A site that mixes aromatic rings with charged side chains poses a chemical problem: a binder has to cover nonpolar surface while compensating any polar group it takes out of water. Here that site is a mostly helical face of a helix-turn-helix transcriptional regulator from Enterobacteriaceae, and the binder is an antibody Fv. All structures and binding outcomes below are computed predictions, and none is a laboratory measurement.

The target sequence: MDSYKIAYLLSRIHEIEPLVYSLSVSTDITFTEKIKKIIESDLSRNWKLMDLRDILHMSEVSIRKKLEKENNNFNALVLDIRMHHAAKMITSTEKHINSIAYDVGYTSTSYFIRNFKSYFGITPKQFSLKVKRNN

The starting antibody: VH: QVQLVQSGAEVKKPGASVKVSCKGSGYTSTGYAMHWVRQAPGQRLEWIGEIIPQVNLIRYNQKFKGRVTLTVDISASTAYMELSSLRSEDTAVYYCARMHLALFSNTIWGQGTLVTVSS VL: DVVMTQSPLSLPVTPGEPASISCRSSQSLLFSNGKTYLNWYLQKPGQSPQLLIYGASNRASGVPDRFSGSGSGTDFTLKISRVEAEDVGVYYCMQALERPLTFGQGTKVEIK

In silico complex, binder last:
Amino acid sequence: MDSYKIAYLLSRIHEIEPLVYSLSVSTDITFTEKIKKIIESDLSRNWKLMDLRDILHMSEVSIRKKLEKENNNFNALVLDIRMHHAAKMITSTEKHINSIAYDVGYTSTSYFIRNFKSYFGITPKQFSLKVKRNN
Amino acid sequence: QVQLVQSGAEVKKPGASVKVSCKGSGYTSTGYAMHWVRQAPGQRLEWIGEIIPQVNLIRYNQKFKGRVTLTVDISASTAYMELSSLRSEDTAVYYCARMHLALFSNTIWGQGTLVTVSS
Amino acid sequence: DVVMTQSPLSLPVTPGEPASISCRSSQSLLFSNGKTYLNWYLQKPGQSPQLLIYGASNRASGVPDRFSGSGSGTDFTLKISRVEAEDVGVYYCMQALERPLTFGQGTKVEIK
Repeated sequence: MDSYKIAYLLSRIHEIEPLVYSLSVSTDITFTEKIKKIIESDLSRNWKLMDLRDILHMSEVSIRKKLEKENNNFNALVLDIRMHHAAKMITSTEKHINSIAYDVGYTSTSYFIRNFKSYFGITPKQFSLKVKRNN
Repeated sequence: QVQLVQSGAEVKKPGASVKVSCKGSGYTSTGYAMHWVRQAPGQRLEWIGEIIPQVNLIRYNQKFKGRVTLTVDISASTAYMELSSLRSEDTAVYYCARMHLALFSNTIWGQGTLVTVSS
Repeated sequence: DVVMTQSPLSLPVTPGEPASISCRSSQSLLFSNGKTYLNWYLQKPGQSPQLLIYGASNRASGVPDRFSGSGSGTDFTLKISRVEAEDVGVYYCMQALERPLTFGQGTKVEIK
């Protein structure tokens, strides 16, 4: 295949999501990293395993087992993603805590604050003061 | 497969400092922290502190107030614990442990480093 | 600090028999998200600790199903349904809700 046929094929790849998915599987990225990118594409969504089933064309059991092989589970992964994005928003923006809670998928600010505290060991406000003082 | 490999045993005099290294991958991943725990002879495990490099958060057990410093060299995949103003009661095995932040549902320990403080 | 208290501190066992270890915390480890922040670790002779149970009742990956954890609030139990020789060592409970993280005294399980 000559070079301009190869260049034409490469220019069309961005329009073929099934092909991009196939290439990413062959490029040795972890299954956990794939799930992370999907969740991050719509962070405020109430993610369920059935959503991933429909996106990936895989059974919920198969998704759970693949994550378990990488020492992970769906609920823990969602929590990790939400908490680290919230921490980044606290550090890099001036958003109110209730906006941050909503942006990372919480409908209750008080529940977000409690989960953030149990996850990091300090409240979102304490985190902001501590991280900004250390920077 | 994650493995944490710590530096070798140390013998120190009172008043000196010790810096224990912990090499391994995966503690820079989202959702993990590197913890340090020690065990003196015949005693329970004692938490020293944690470092979460992705969010620049470091927490110390107040018992070690001002004597402990936790750092990470990301490019070398190595965490460090430095304990200063050593006393004989600091004689212990020092462990690094990578713990998942959600319920600590995944925990990997280093092999331990014996630090002996004697005159 | 949350005080963790284990009993017994020494537990001689006969292989094939059940074993039970208790752990009590000075405050509730049940958080408002419905999760309980109590973990169990085993330190086999000459080895580093290893995770057995997290969240009071969830077995870590690769842990045999003869190990089970139960309890909530302040009272927790680790059970081994049929003790095997490889199960000897010191068992620790740890609370993960508050800093500093705190451990029980340990329970030494040995074959009698």

Residues are numbered sequentially along each chain, without a standard antibody scheme. Each variant is made from and compared with the baseline, the best design so far.

Swapping heavy-chain leucine 57 to glutamate, in CDR-H2, decreases predicted affinity. Leu57 lies against the target's Phe120, Ile122, Phe127 and Lys130. The variant cannot be placed reliably, so its contacts are unknown, but a carboxylate is probably costly to bury among these mostly nonpolar neighbours.

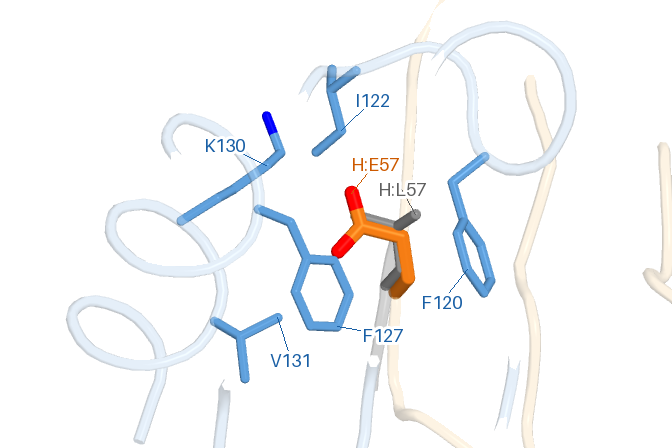
Heavy-chain leucine 57 (gray) to glutamate (orange), overlaid on the baseline pose, with target Phe120, Ile122, Phe127 and Lys130 in blue. Throughout, dashed lines are the polar contacts of just the one model drawn; the text follows the consensus of the predictions, so the two can differ.

Changing heavy-chain glycine 31 to alanine, in CDR-H1, puts the variant far behind in the prediction. The glycine backbone hydrogen-bonds to target His84, while the alanine variant has no dependable pose. The loop may lack room for a methyl group, or need a backbone shape that favors glycine.

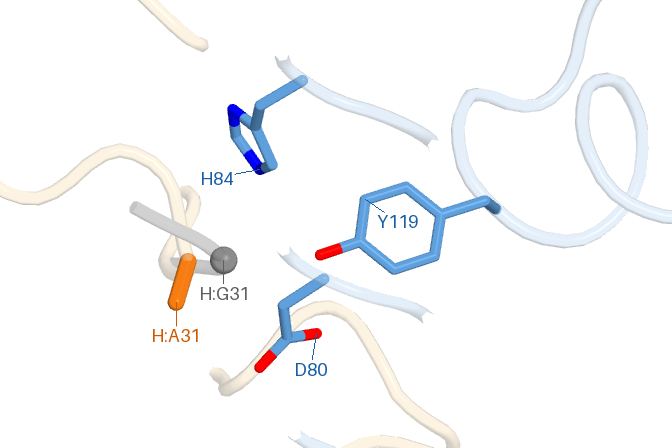
Heavy-chain glycine 31 to alanine, with target Asp80, His84 and Tyr119.

A variant pairing heavy-chain leucine 57 to tyrosine with light-chain serine 32 to isoleucine, in CDR-L1, underperforms badly in silico. Its position on the target is uncertain. Tyrosine may crowd the leucine's nonpolar patch, and an isoleucine side chain cannot hydrogen-bond to target Arg114, the serine's partner. Either swap could be responsible.

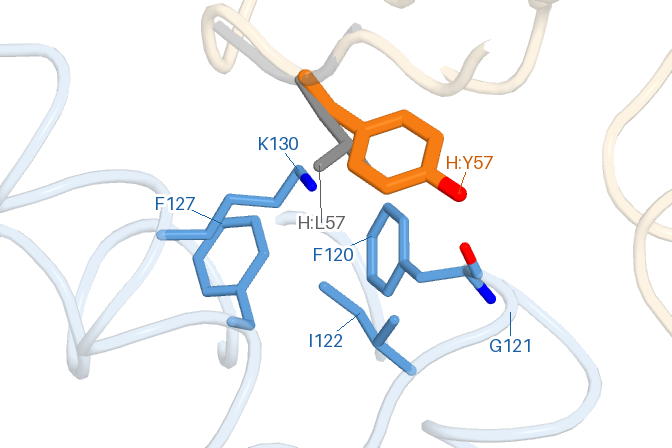
Heavy-chain leucine 57 to tyrosine, overlaid on the baseline pose beside target Phe120, Ile122, Phe127 and Lys130.

Taking light-chain asparagine 33 to arginine leaves predicted affinity about the same. Both residues rest against target Tyr111, and the added charge finds no salt bridge. Light-chain Phe31 picks up target Asn115 without evident benefit, so the starting design remains the baseline.

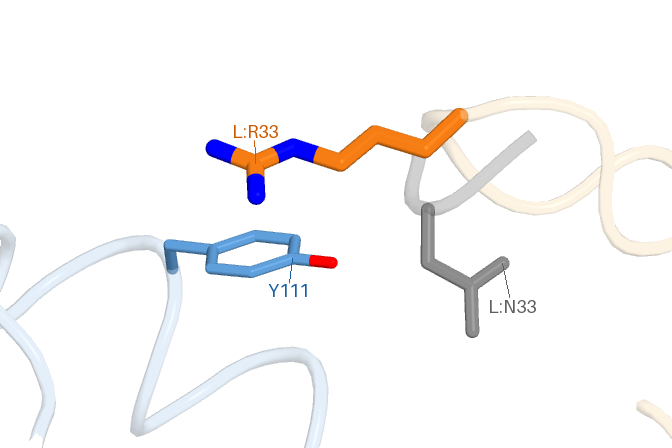
Light-chain asparagine 33 to arginine beside target Tyr111, with the baseline overlaid on the variant's pose.

In CDR-H3, heavy-chain alanine 102 to asparagine comes out level in the prediction and is not kept. Alanine only grazes target Ala76, Leu79, Asp80 and Tyr119, whereas asparagine settles against Leu79. The cost of putting an amide beside a hydrocarbon may cancel the closer fit.

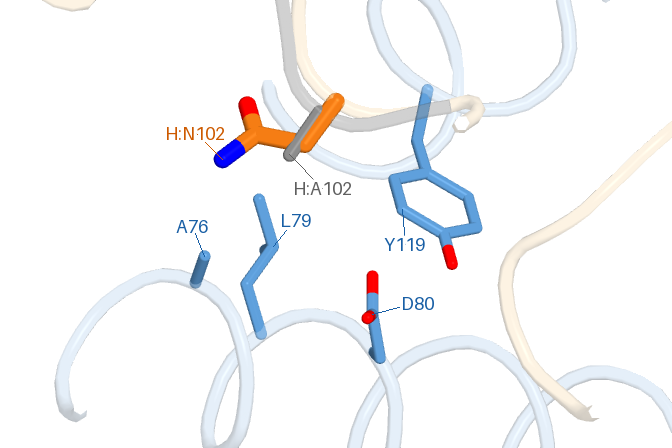
Heavy-chain alanine 102 to asparagine, with target Ala76, Leu79, Asp80 and Tyr119.

With the swap of heavy-chain histidine 100 to arginine, also in CDR-H3, predicted affinity increases greatly. Histidine hydrogen-bonds to target Asp80. Arginine forms a salt bridge with that aspartate and also hydrogen-bonds to target Asn72. Histidine is mostly uncharged at neutral pH, so the gain plausibly comes from giving the carboxylate a longer, reliably positive partner. This variant becomes the baseline.

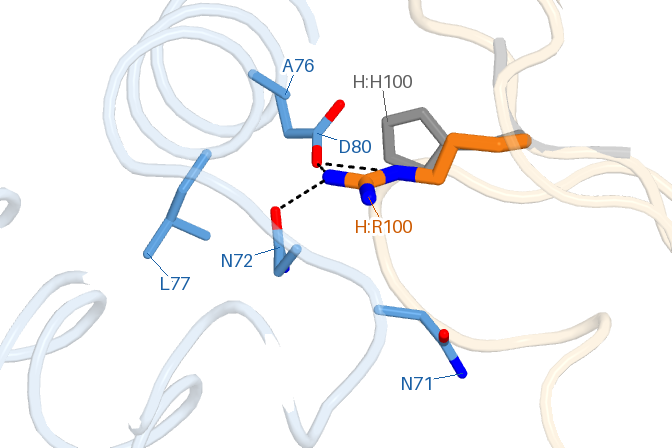
Heavy-chain histidine 100 to arginine, with target Asn72, Ala76 and Asp80.

When heavy-chain leucine 101 to methionine is combined with heavy-chain alanine 102 to isoleucine, the modelled interface improves. Leu101 touches target Tyr119, and the flexible Met101 reaches His84 and Phe120 as well. Ala102 meets target Ala76 in the baseline, and Ile102 adds Leu79 and Tyr119. Light-chain Phe31 also gains target Lys117.

Broader nonpolar packing seems to outweigh the hydrogen bonds lost between heavy-chain Arg100 and target Asn72, light-chain Ser32 and target Arg114, and light-chain Tyr37 and target Ser118. Both swaps join the baseline, though their contributions cannot be separated.

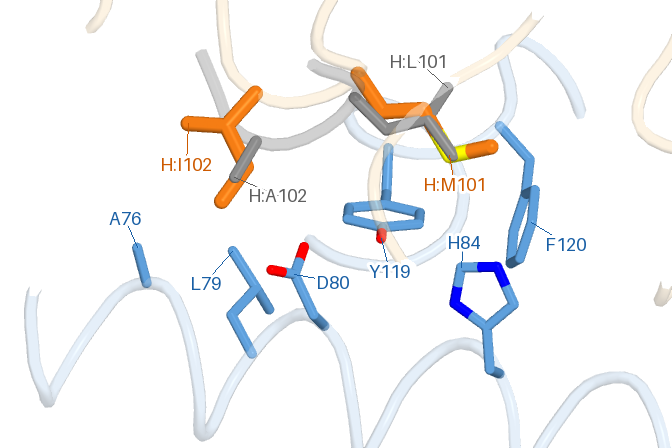
Heavy-chain leucine 101 to methionine and alanine 102 to isoleucine, with target Ala76, Leu79, His84, Tyr119 and Phe120.

Heavy-chain threonine 28 to glutamine, in CDR-H1, together with heavy-chain methionine 101 to proline makes the antibody far less likely to bind, by the model. Thr28 has no stable contact, and Gln28 merely brushes target Glu33. Proline keeps target Tyr119 but gives up His84 and Phe120. Heavy-chain Leu57 loses target Ile122, although heavy-chain Arg100 regains its bond to target Asn72. The short, rigid proline is the likelier cause, but it is not tested alone.

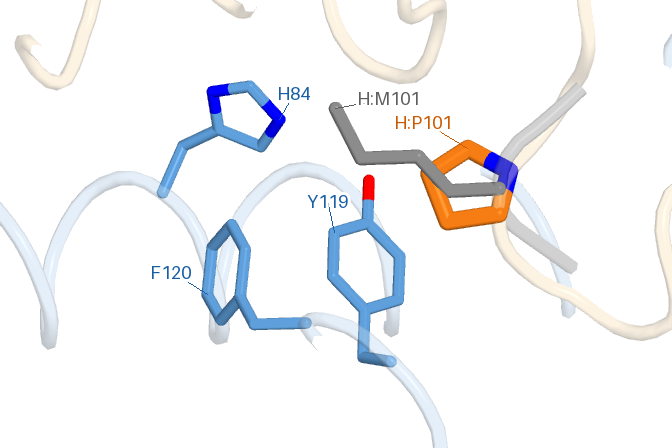
Heavy-chain methionine 101 to proline, with target His84, Tyr119 and Phe120.

The variant carrying light-chain tyrosine 37 to phenylalanine, in CDR-L1, outperforms the baseline in silico. Tyr37 by now hardly reaches target Ser118. Phenylalanine sits against that serine, and light-chain Asn33 gains a hydrogen bond to it. Removing an idle hydroxyl may let the loop seat more closely. Meanwhile heavy-chain Leu57 loses target Phe120 and Ile122, and heavy-chain Met101 loses target His84, so contacts explain the gain only partly. Phe37 is carried forward.

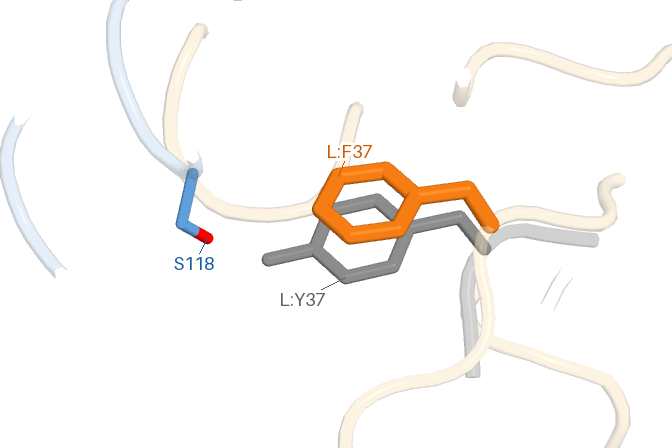
Light-chain tyrosine 37 to phenylalanine, with target Ser118.

On swapping heavy-chain methionine 101 to tyrosine, the modelled interface deteriorates sharply. Both side chains contact target Tyr119 and Phe120, so the partners alone do not explain the result. Perhaps a broad, stiff ring fits poorly where a slender chain can adapt.

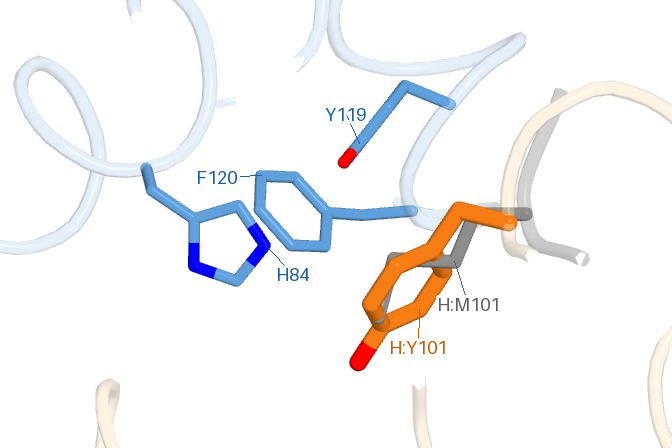
Heavy-chain methionine 101 to tyrosine, with target His84, Tyr119 and Phe120.

Heavy-chain valine 55 to methionine, in CDR-H2, plus light-chain asparagine 33 to threonine comes out behind in the prediction. Methionine keeps valine's contacts with target His84, Ala87 and Phe127 and adds Phe120, while heavy-chain Arg59 gains a hydrogen bond to the backbone of target Gly121. Threonine, however, loses the bond to target Ser118 and only skims Arg114 and Asn115, and light-chain Phe31 comes off target Arg114. The light-chain losses may dominate, though neither swap is isolated.

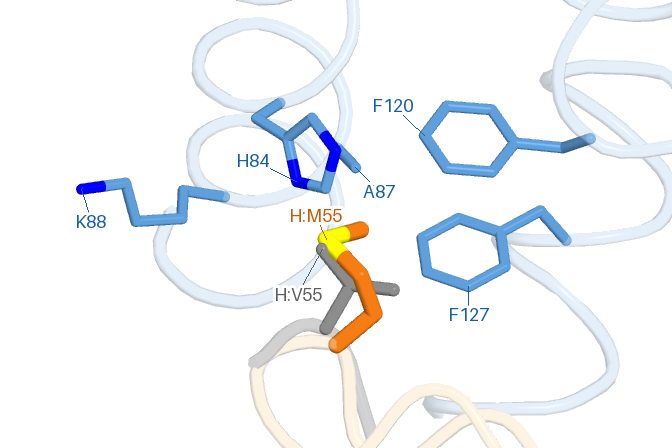
Heavy-chain valine 55 to methionine, with target His84, Ala87, Phe120 and Phe127.

Combining heavy-chain leucine 57 to valine with light-chain phenylalanine 31 to histidine decreases predicted affinity steeply. The shorter valine holds target Phe127 but no longer reaches Lys130. Histidine holds target Ser118 but drops Arg114 and Lys117, whose long, positive side chains may suit a phenyl ring better. Both antibody chains lose packing, and either loss could matter.

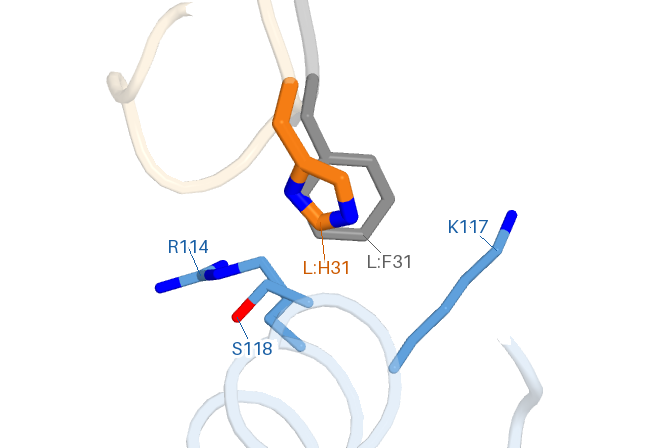
Light-chain phenylalanine 31 to histidine, with target Arg114, Lys117 and Ser118.

Light-chain phenylalanine 31 to glutamine with light-chain phenylalanine 37 to valine roughly matches the baseline in silico and is not adopted. Glutamine also drops target Arg114 and Lys117, but it stays against Ser118 and hydrogen-bonds to that residue's backbone. Valine makes no lasting contact. The new bond may offset the lost packing, and the result suggests that neither ring is indispensable.

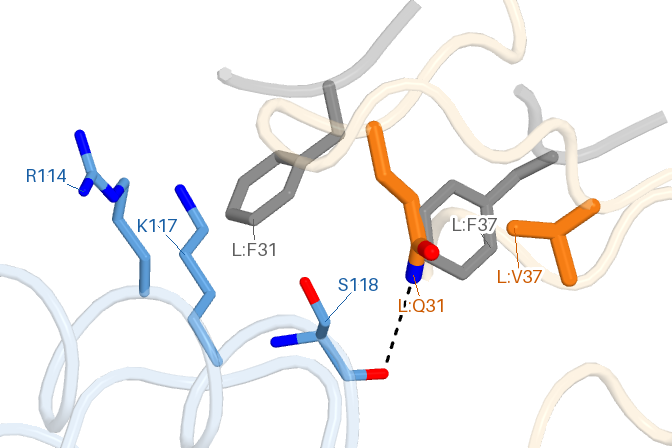
Light-chain phenylalanine 31 to glutamine and phenylalanine 37 to valine, with target Arg114, Lys117 and Ser118.

After the swap of heavy-chain valine 55 to isoleucine, the antibody is about as likely to bind, by the model. Isoleucine keeps target Ala87 and Phe127 and exchanges His84 for Phe120, apparently an even trade between similar branched side chains. Valine stays.

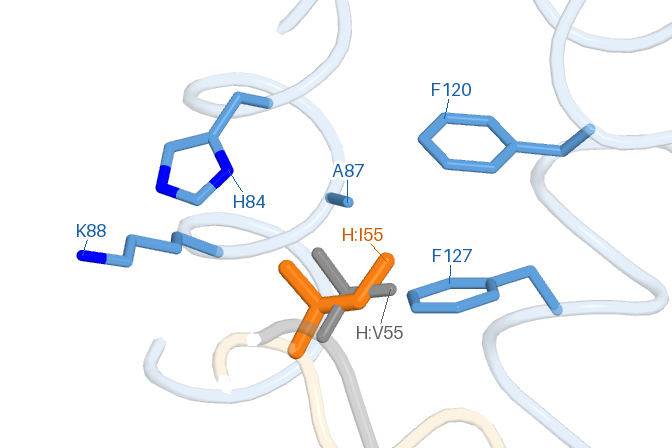
Heavy-chain valine 55 to isoleucine, with target His84, Ala87, Phe120 and Phe127.

Changing heavy-chain glutamine 54 to tyrosine, in CDR-H2, leaves predicted affinity essentially unchanged. Packing against target His84 gives way to a hydrogen bond from the antibody backbone to target Lys88. The ring itself seems to add little, and the baseline stands.

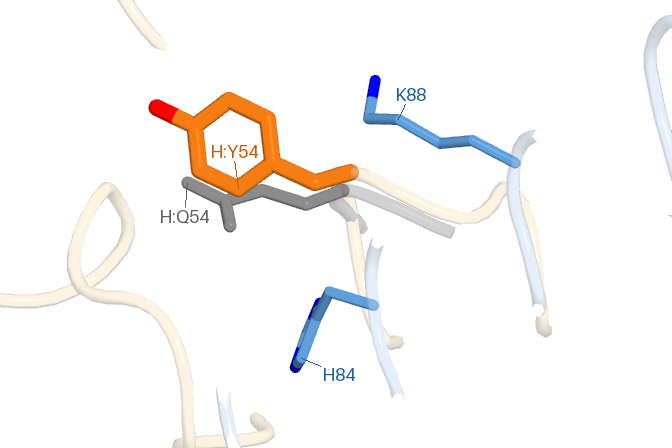
Heavy-chain glutamine 54 to tyrosine, with target His84 and Lys88.

The best design overall carries heavy-chain Arg100, Met101 and Ile102 and light-chain Phe37. It comes out far ahead of the start in the prediction, and its interface is modelled with confidence.

Its sequence: VH: QVQLVQSGAEVKKPGASVKVSCKGSGYTSTGYAMHWVRQAPGQRLEWIGEIIPQVNLIRYNQKFKGRVTLTVDISASTAYMELSSLRSEDTAVYYCARMRMILFSNTIWGQGTLVTVSS VL: DVVMTQSPLSLPVTPGEPASISCRSSQSLLFSNGKTFLNWYLQKPGQSPQLLIYGASNRASGVPDRFSGSGSGTDFTLKISRVEAEDVGVYYCMQALERPLTFGQGTKVEIK

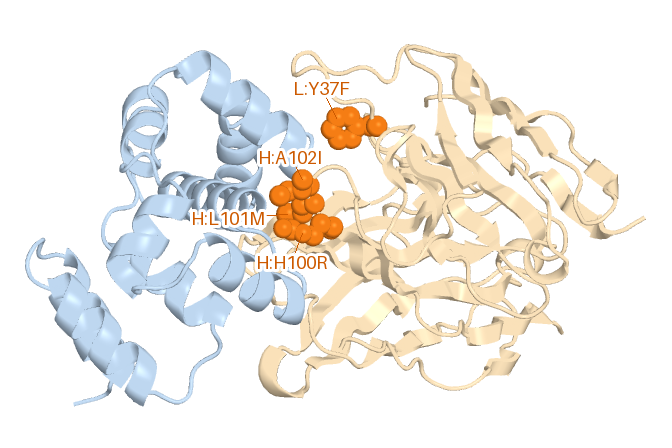
The whole final complex, with the target pale blue, the antibody pale orange and side chains that differ from the start as orange spheres.

Against this target, the predictions favor a CDR-H3 that joins charge to nonpolar packing: heavy-chain Arg100 for target Asp80, a flexible Met101 for target Tyr119 and Phe120, and a branched Ile102 for target Ala76, Leu79 and Tyr119. They also favor glycine at heavy-chain 31 and aliphatic side chains around target Phe127, with valine or isoleucine at heavy-chain 55 and leucine at 57. Around target Ser118, light-chain Phe31 and Phe37 supply packing and Asn33 a hydrogen bond, although Gln31 with Val37 does about as well.

The clearest things to avoid, by the model, are glutamate at heavy-chain 57, alanine at heavy-chain 31 and tyrosine at heavy-chain 101. Proline at heavy-chain 101, tyrosine or valine at heavy-chain 57, and light-chain His31, Ile32 and Thr33 are also suspect, but only on the evidence of paired swaps.